# Substitutions in an antibody Fv against a Chloroflexota zinc ribbon protein

The surface covered by the binder ran across the N-terminal strands of a zinc ribbon domain-containing protein from Chloroflexota, over the neighbouring loops and strands, and onto a short helix. It mixed exposed backbone and hydrophobic side chains with several arginines and lysines. All structures and binding outcomes below came from computation, and none was measured.

Target sequence: MMHIRCQRCGWSFTLSQEAVAAALEEVEAQKARHYSLECPHCRKVIKVPVQELRRHRPLSPQPESPPETQDSQE

Starting Fv: VH: EVQLVESGGGLVQPGGSLRLSCAASGYTFTDYNINWVRQAPGKGLEWVGRIFLDDGETQYSGKFKGRFTISADTSKNTAYLQMNSLRAEDTAVYYCARMDFLFDYKDYVWGQGTLVTVSS VL: DIQMTQSPSSLSASVGDRVTITCRSSQSLLNSEDDNELEWYQQKPGKAPKLLIYKASSLESGVPSRFSGSGSGTDFTLTISSLQPEDFATYYCFQDLSLPYTFGQGTKVEIK

Folding the sequences together gives this model.
């Protein structure tokens, strides 16, 4: 999770791991330097640098046991 | 390496003006705020104000409002503190700093400070 | 304005001593996520302040574990569990909950 504090009004909120992952996909696809979001309290645009999102990137999946053989049913 | 370097301090007479500079390097200047903090000799730390480099908004301690102005030149990666109508009590070391907590990770950088002496 | 009052203003201690410094704010420092917007800085003569603790109890990276912060709301404590020669300095609490941001008056820790 990523904690954010609006520097305009002082309101604090969090981005979930899923929201961080989605934000990273969006900014990397656009080659943007920032992800923009609005403070939920005062509506000031907060620009989160890509480097800060990467610092909070969800961990990669672990290697798992071989999958069940059921591809033909779907 | 991320660095902040203050300059422009010196001796000035009461009622005079002085502009301090804060040169930033090693990071994207517009991604972070710049704060000014001062410390009178033998005294404690005092927050002066800050500038949001993304939109140019400024905030000040009410003690300094009207006499001090914070600005920046993004083409030079430099923030400024313009001090007018200086008084003896404005004698201090002035620091510029990244000291805002915007994310889970607290990142901060302080300059070395520059001394302003207001004396006849 | 939020007033920040430190106690004591100064103290003398020996290497190895446990040192406790308190900070009281005139208003609660809890933010909307119930975190305290309270920091502790260390400053040595001729140097810029160094961040030790943020959000009242979180230790900054690279700061020795003998430093700890505690408290909530209006009453906060910085503790040095076993004072080292490099810890003789002035310590400041700082709030960044509400403008204007304010420091405590400082606590000077000196060699006994």
């Amino acid at each position: 999770m990523m904690h954010i504090r609006c520097q305009r009004c002082g309101w604090s909120f969090t981005l979930s791991q899923e929201a961080v992952a989605a934000a990273l996909e969006e900014v990397e696809a656009q080659k943007a330097r920032h992800y923009s979001l609005e403070c939920p309290h005062c509506r000031k645009v907060i620009k989160v640098p890509v480097q800060e999102l990467r610092r909070h990137r969800p961990l990669s999946p672990q290697p798992e046991s071989p999958p069940e053989t059921q591809d033909s049913q779907e | 390496e991320v660095q902040l370097v203050e300059s422009g301090g010196g001796l000035v007479q009461p009622g005079g003006s002085l502009r301090l500079s804060c040169a930033a390097s090693g990071y994207t200047f517009t991604d972070y705020n710049i704060n000014w903090v001062r410390q009178a000799p033998g005294k404690g730390l005092e927050w002066v104000g800050r500038i949001f480099l993304d939109d140019g908004e400024t905030q000040y301690s009410g003690k300094f409002k009207g006499r001090f102005t914070i600005s920046a030149d993004t083409s030079k990666n430099t923030a400024y503190l313009q001090m007018n109508s200086l008084r003896a009590e404005d004698t201090a070391v002035y620091y510029c700093a990244r000291m805002d907590f915007l994310f889970d990770y607290k990142d901060y950088v302080w300059g070395q400070g520059t001394l302003v002496t207001v004396s006849s | 304005d939020i007033q920040m009052t430190q106690s004591p203003s100064s103290l003398s201690a020996s290497v190895g001593d446990r040192v406790t410094i308190t900070c009281r704010s005139s208003q609660s420092l809890l933010n909307s996520e119930d975190d305290n917007e309270l920091e502790w800085y260390q400053q040595k003569p001729g140097k810029a302040p160094k961040l030790l603790i943020y959000k009242a109890s979180s230790l900054e990276s690279g700061v020795p574990s003998r430093f700890s912060g505690s408290g909530s709301g209006t009453d906060f404590t910085l503790t040095i569990s076993s004072l080292q020669p490099e810890d003789f300095a002035t310590y400041y609490c700082f709030q960044d909950l509400s403008l204007p941001y304010t420091f405590g008056q400082g606590t000077k820790v000196e060699i006994k």

Numbering runs sequentially along each chain and follows no antibody scheme. Binder residues are marked VH or VL. Each round modified the best design so far, the incumbent, and was compared with it.

## Round 1: VH T28I + VL S32N

VH T28I + VL S32N was predicted to improve binding and became the incumbent. In CDR-H1, threonine had only grazed target R33, whereas the more hydrophobic isoleucine rested against it. In CDR-L1, asparagine kept serine's contact with target W11 and its hydrogen bond to the target S12 backbone, and fitted more closely against S12. Either added contact could have helped, and the two were not tested separately.

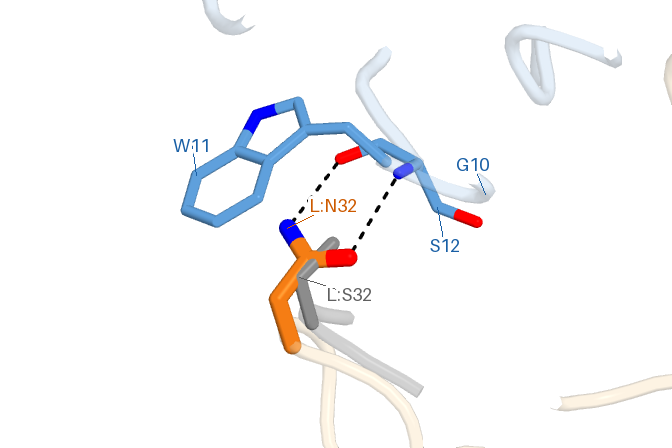
VL S32N beside target G10, W11 and S12, with the old side chain in gray, the new one in orange and target residues in blue. Only one of the repeated predictions is pictured each time, with dashes for its possible hydrogen bonds; the text counts only contacts that most of the models share.

## Round 2: VL N32D

VL N32D was computed to be unfavorable. Aspartate made the same contacts with target W11 and S12, although elsewhere VH D31 stopped leaning on target H34 and VL D96 lost a salt bridge to target R5. The local contacts did not explain the result. One possibility was that an extra charge sat poorly in this already acidic loop.

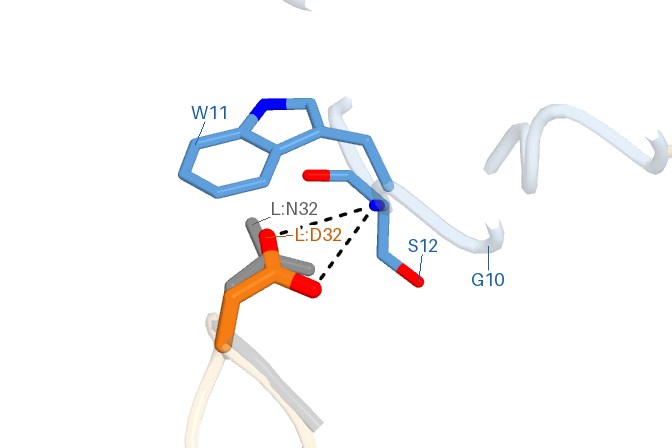
VL N32D with target G10, W11 and S12.

## Round 3: VH D55I + VH Y105W

VH D55I + VH Y105W underperformed in silico. Isoleucine in CDR-H2 gave up a salt bridge to target R8 for a glancing contact with target K44, and VH D54 also lost its pairing with R8. Tryptophan in CDR-H3 still lay against target R55, but without tyrosine's hydrogen bond. Both substitutions removed polar interactions with arginines, so either could have been responsible.

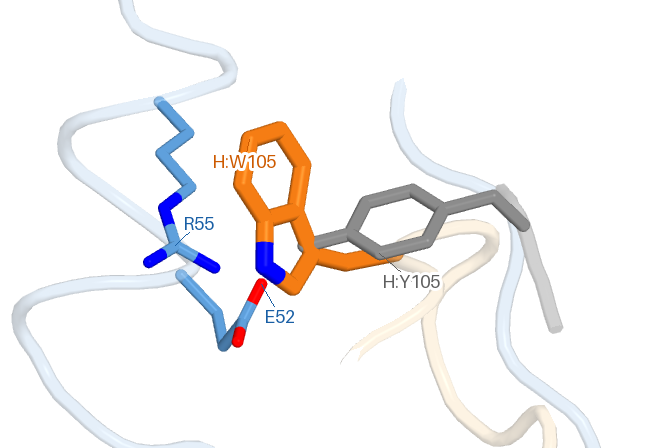
VH Y105W with target E52 and R55.

## Round 4: VH D54E + VH F101W

VH D54E + VH F101W was predicted to be harmless but no improvement, so the incumbent stayed. The longer acid in CDR-H2 switched its salt bridge from target R8 to target K44. In CDR-H3, tryptophan preserved phenylalanine's contact with target R5 and its backbone hydrogen bond to target Q7. Each replacement apparently did much the same job as the original.

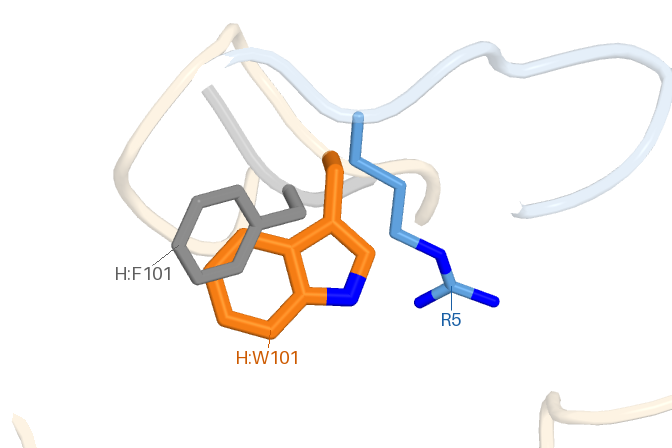
VH F101W with target R5.

## Round 5: VL N32Y

With VL N32Y, the Fv was less likely to bind, by the model. Tyrosine still touched target W11 but lost both the close fit against target S12 and the hydrogen bond to its backbone. The ring was probably too bulky to sit at the strand edge as asparagine had.

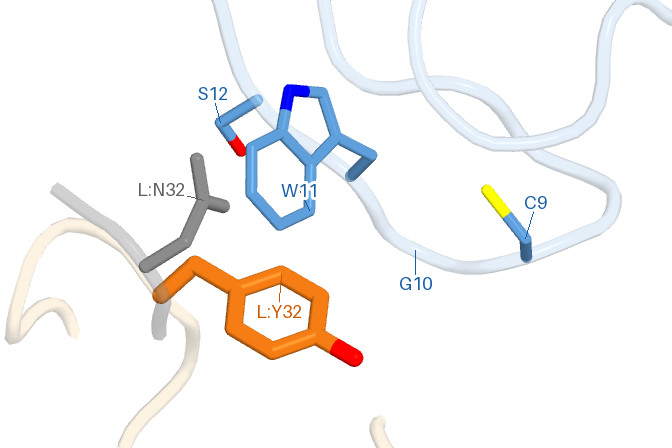
VL N32Y with target C9, G10, W11 and S12.

## Round 6: VH D55S + VH D104E

VH D55S + VH D104E was predicted to impair binding. Serine made no lasting contact with the target, and the salt bridges from VH D55 and VH D54 to target R8 disappeared. In CDR-H3, glutamate stayed against target H3 but lost aspartate's hydrogen bond and close contact with target H56. Lost charge at one site and excess length at the other were both plausible causes.

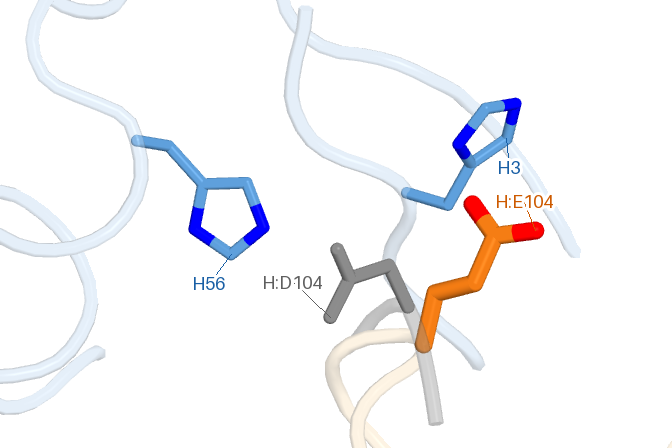
VH D104E with target H3 and H56.

## Round 7: VH F52E

VH F52E outperformed the incumbent in silico and replaced it. This CDR-H2 phenylalanine had lain against target Q7 and R8. Glutamate kept the R8 contact and formed salt bridges with both R8 and target K44. Its neighbours rearranged: VH D54 moved from R8 to K44, VH E57 lost its R8 bridge, and VH N33 and VH R50 gained hydrogen bonds to the backbone of target Q7 and R8, respectively. A carboxylate seemed to suit this basic patch better than an aromatic ring.

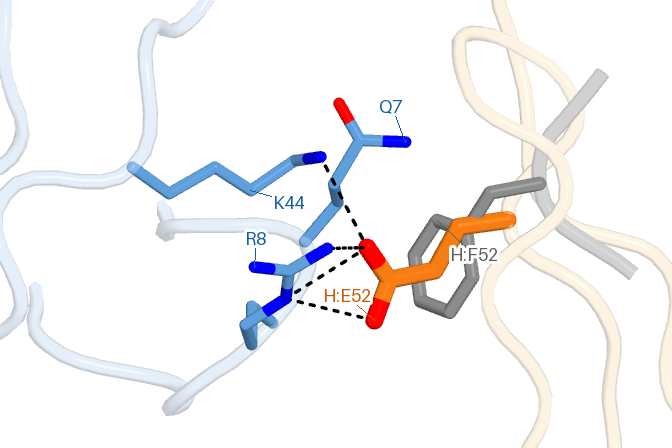
VH F52E with target Q7, R8 and K44.

## Round 8: VH R50T + VL E33P

VH R50T + VL E33P was computed to be strongly unfavorable. The CDR-H2 arginine had hydrogen-bonded to the backbone of target Q7 and R8, which the short threonine no longer reached. Proline in CDR-L1 stayed against target S12 but lost glutamate's hydrogen bond to target H3, and it may also have constrained the loop. The large drop could not be assigned to either substitution alone.

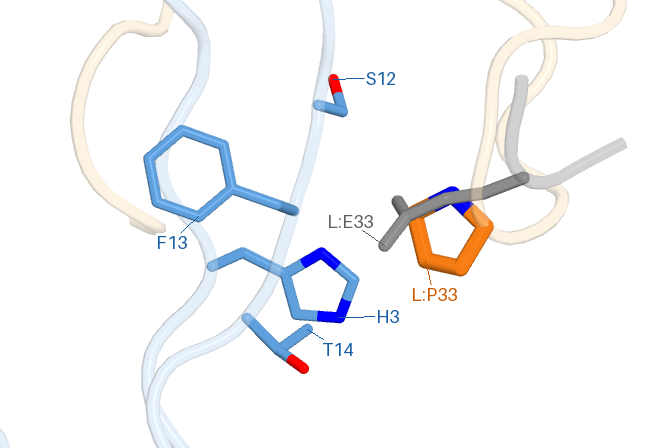
VL E33P with target H3, S12, F13 and T14.

## Round 9: VH L102D

The model predicted VH L102D to be harmful. Aspartate retained this CDR-H3 position's backbone-to-backbone hydrogen bond with target R5 and its contact with target Q7, and even added a hydrogen bond to Q7. However, VH N33 and VH R50 lost hydrogen bonds to the backbone of the target's Q7–R8 loop. The new bond may not have repaid those losses and the cost of taking a charge out of water.

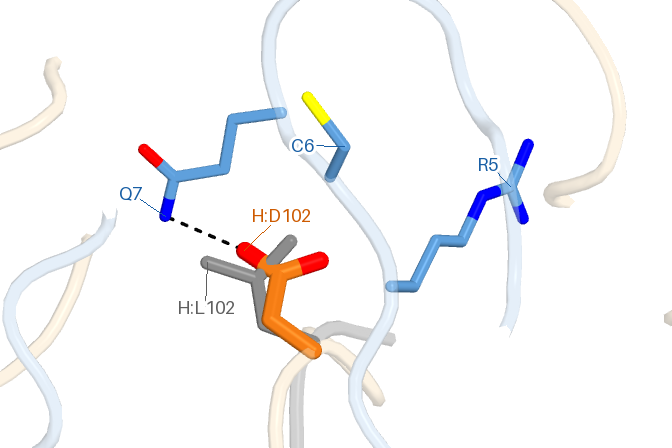
VH L102D with target R5, C6 and Q7.

## Round 10: VH R50Y + VH L102V

VH R50Y + VH L102V left predicted binding about unchanged and was not adopted. Tyrosine only brushed target Q7, giving up arginine's hydrogen bonds to the target backbone, while valine kept leucine's interactions with target R5 and Q7. VH E52 lost its hold on target R8, but VH D104 gained contacts with target H3. Gains may have offset losses; in this pairing, at least, VH R50 was replaceable.

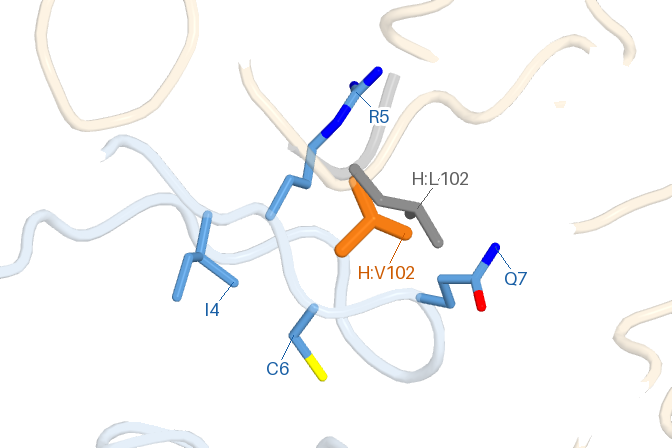
VH L102V with target I4, R5, C6 and Q7.

## Round 11: VL Y101E

VL Y101E made the design less likely to bind, by the model. The CDR-L3 tyrosine had been in only marginal contact with target R5, and glutamate found no steady partner there. VH N33 and VH R50 lost their hydrogen bonds to target Q7, although VH D31 and VH E57 gained salt bridges. Tyrosine's role may have been indirect, supporting the neighbouring VH loops.

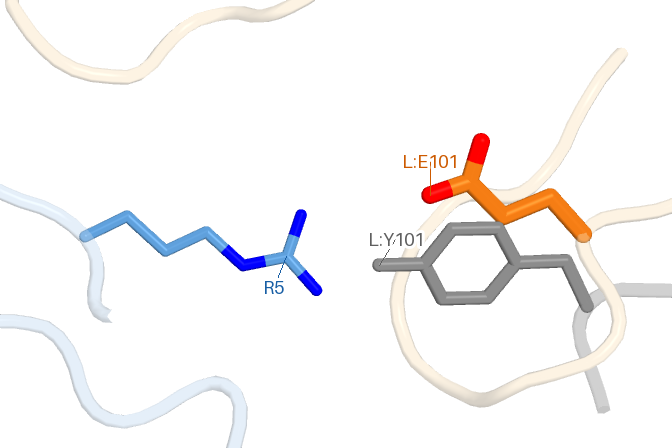
VL Y101E with target R5.

## Round 12: VH L102F

VH L102F was computed to be neutral, and the incumbent stood. Phenylalanine kept the backbone pairing with target R5 and the contact with target Q7, and extended to target I46. Meanwhile VH D31 came away from target P49 and VH N33 lost a hydrogen bond to Q7. There was room for the ring, but small losses nearby may have cancelled its added contact.

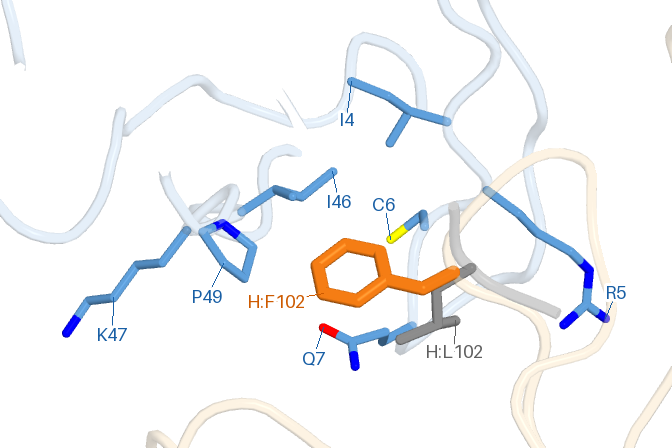
VH L102F with target I4, R5, Q7 and I46.

## Round 13: VH D104N + VL N32T

In silico, VH D104N + VL N32T underperformed. In this incumbent, VH D104 formed a salt bridge with target R55 while lying near the like-charged target E52. Asparagine removed both attraction and repulsion, and scarcely met either residue. Threonine preserved the contact with target W11 and the bond to the target S12 backbone. The lost salt bridge was the more visible explanation, though it was not isolated.

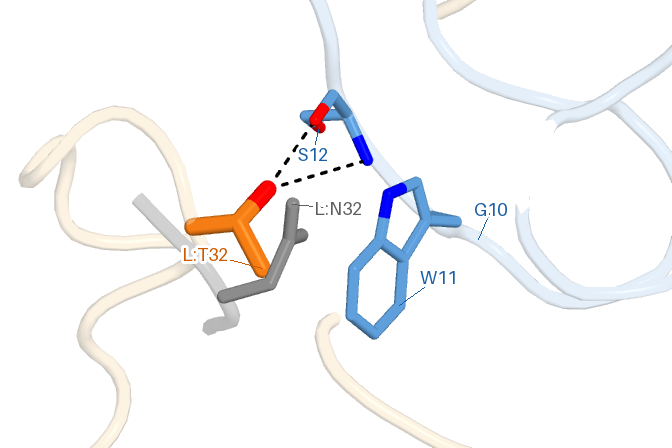
VL N32T with target G10, W11 and S12.

## Round 14: VH L102I

VH L102I was predicted to impair binding. Isoleucine lost the backbone hydrogen bond with target R5 and kept only a faint contact with target Q7. Leucine, valine, phenylalanine and aspartate had all retained that bond, so its loss was a likely cause. Branching near the backbone could not be the whole explanation, because valine shares it.

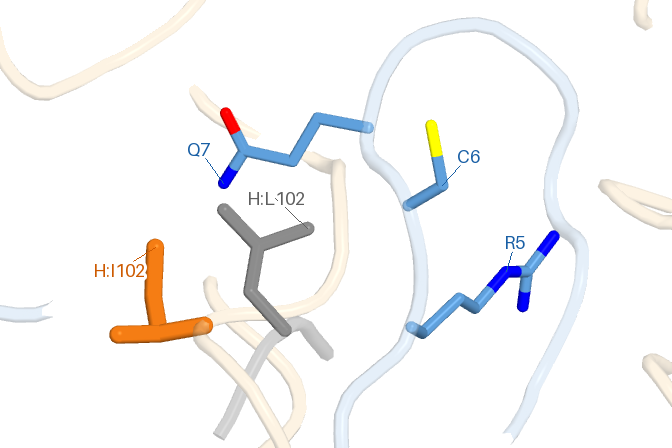
VH L102I with target R5, C6 and Q7.

## Round 15: VL D96Y

VL D96Y was predicted to be helpful and became the incumbent. This CDR-L3 position kept its backbone hydrogen bond to target R5, and the new ring settled against the arginine, a common favorable pairing. Elsewhere, VH D31 gained a salt bridge to target R33 and VH E57 one to target K44, while some contacts with the target's Q7–R8 loop were lost. Covering R5 was the most direct candidate for the gain.

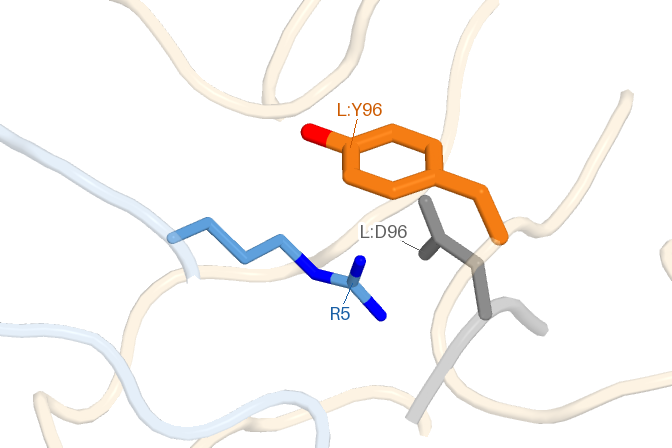
VL D96Y with target R5.

## Round 16: VH D31L

VH D31L was computed to be neither favorable nor unfavorable, and was set aside. The CDR-H1 aspartate had a salt bridge to target R33, a hydrogen bond to target H34 and a contact with target P49. Leucine exchanged the polar interactions for nonpolar contact with target H34, K47 and P49. This patch appeared to accept either chemistry.

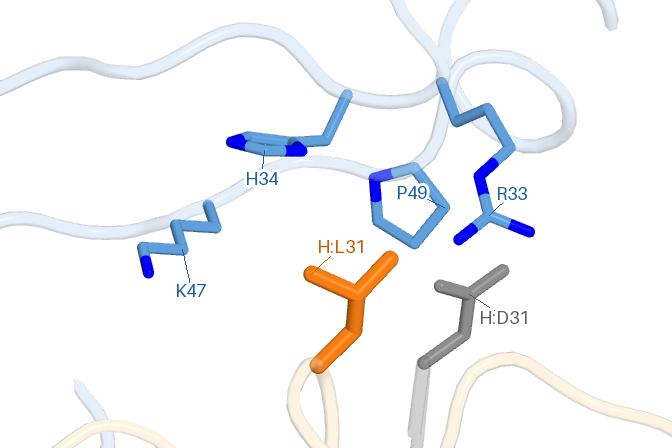
VH D31L with target R33, H34, K47 and P49.

## Round 17: VL N31T

For VL N31T, the predicted effect was harmful. The CDR-L1 asparagine had hydrogen-bonded to target S12, whereas threonine only skimmed S12 and target R5. VH D104 also lost its interactions with target H56. Threonine's hydroxyl, held closer to the backbone, probably could not stand in for the amide.

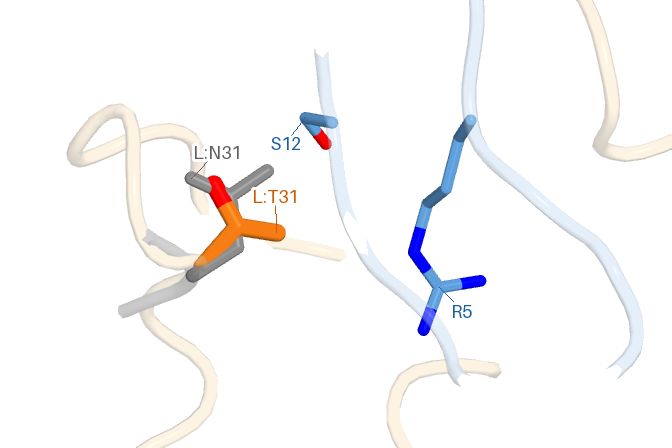
VL N31T with target R5 and S12.

## Round 18: VH Y105S + VL Y96T

VH Y105S + VL Y96T was computed to be unfavorable. Serine still touched target R55 and gained a hydrogen bond to target E52, but lost tyrosine's contact with target H56, as did the adjacent VH D104. Threonine kept the backbone bond to target R5 without covering its side chain. Each substitution removed an aromatic ring from beside an arginine, and either could have contributed.

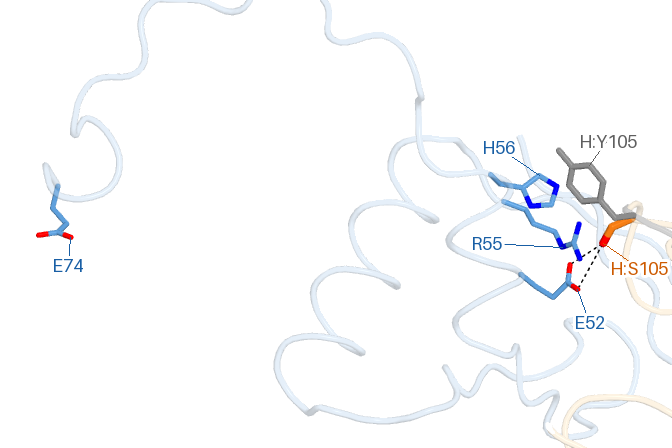
VH Y105S with target E52, R55, H56 and E74.

## The final design

The best design was the round 15 incumbent, carrying VH T28I + VH F52E + VL S32N + VL D96Y. It far outperformed the starting Fv in silico, and its interface was predicted with confidence.

Final Fv: VH: EVQLVESGGGLVQPGGSLRLSCAASGYIFTDYNINWVRQAPGKGLEWVGRIELDDGETQYSGKFKGRFTISADTSKNTAYLQMNSLRAEDTAVYYCARMDFLFDYKDYVWGQGTLVTVSS VL: DIQMTQSPSSLSASVGDRVTITCRSSQSLLNNEDDNELEWYQQKPGKAPKLLIYKASSLESGVPSRFSGSGSGTDFTLTISSLQPEDFATYYCFQYLSLPYTFGQGTKVEIK

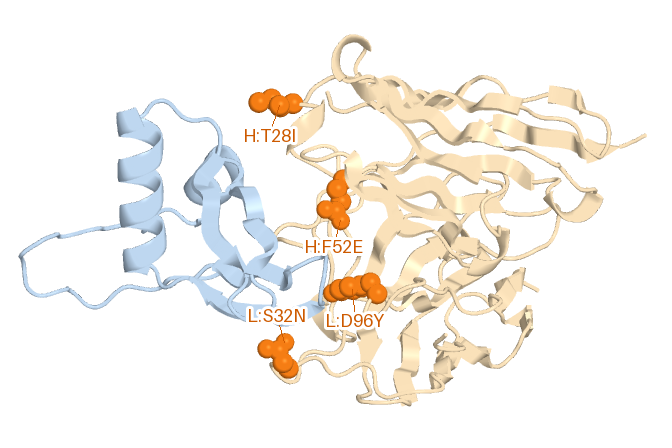
The whole final complex, with the target in pale blue, the binder in pale orange and side chains that differ from the start as orange spheres.

## What the predictions favor against this target

The predictions favored surrounding target R5, with backbone hydrogen bonds from VH 102, VL 96 and VL L97, a salt bridge from VL E37, and a tyrosine ring at VL 96. At VH 102, leucine or phenylalanine served, as did valine alongside VH R50Y, while aspartate and isoleucine did not.

Target R8 and K44 favored acids in CDR-H2, with glutamate at VH 52 supported by VH D55 and VH E57. Beside target W11 and S12, the preference was for small neutral amides at VL 31 and 32. VH I28 lay against target R33, and VH 31 accepted aspartate or leucine.

Toward the helix, VH F103 covered target M2, V48, P49 and E52, though it was never varied. VH D104 and VH Y105 engaged target H3, R55 and H56, and every pair that altered either was predicted to bind less well.

The predictions argued against adding acids indiscriminately to this basic target, since those at VL 32, VL 101 and VH 102 all underperformed. They also disfavored tyrosine at VL 32, threonine at VL 31 and, most strongly, the combination VH R50T + VL E33P.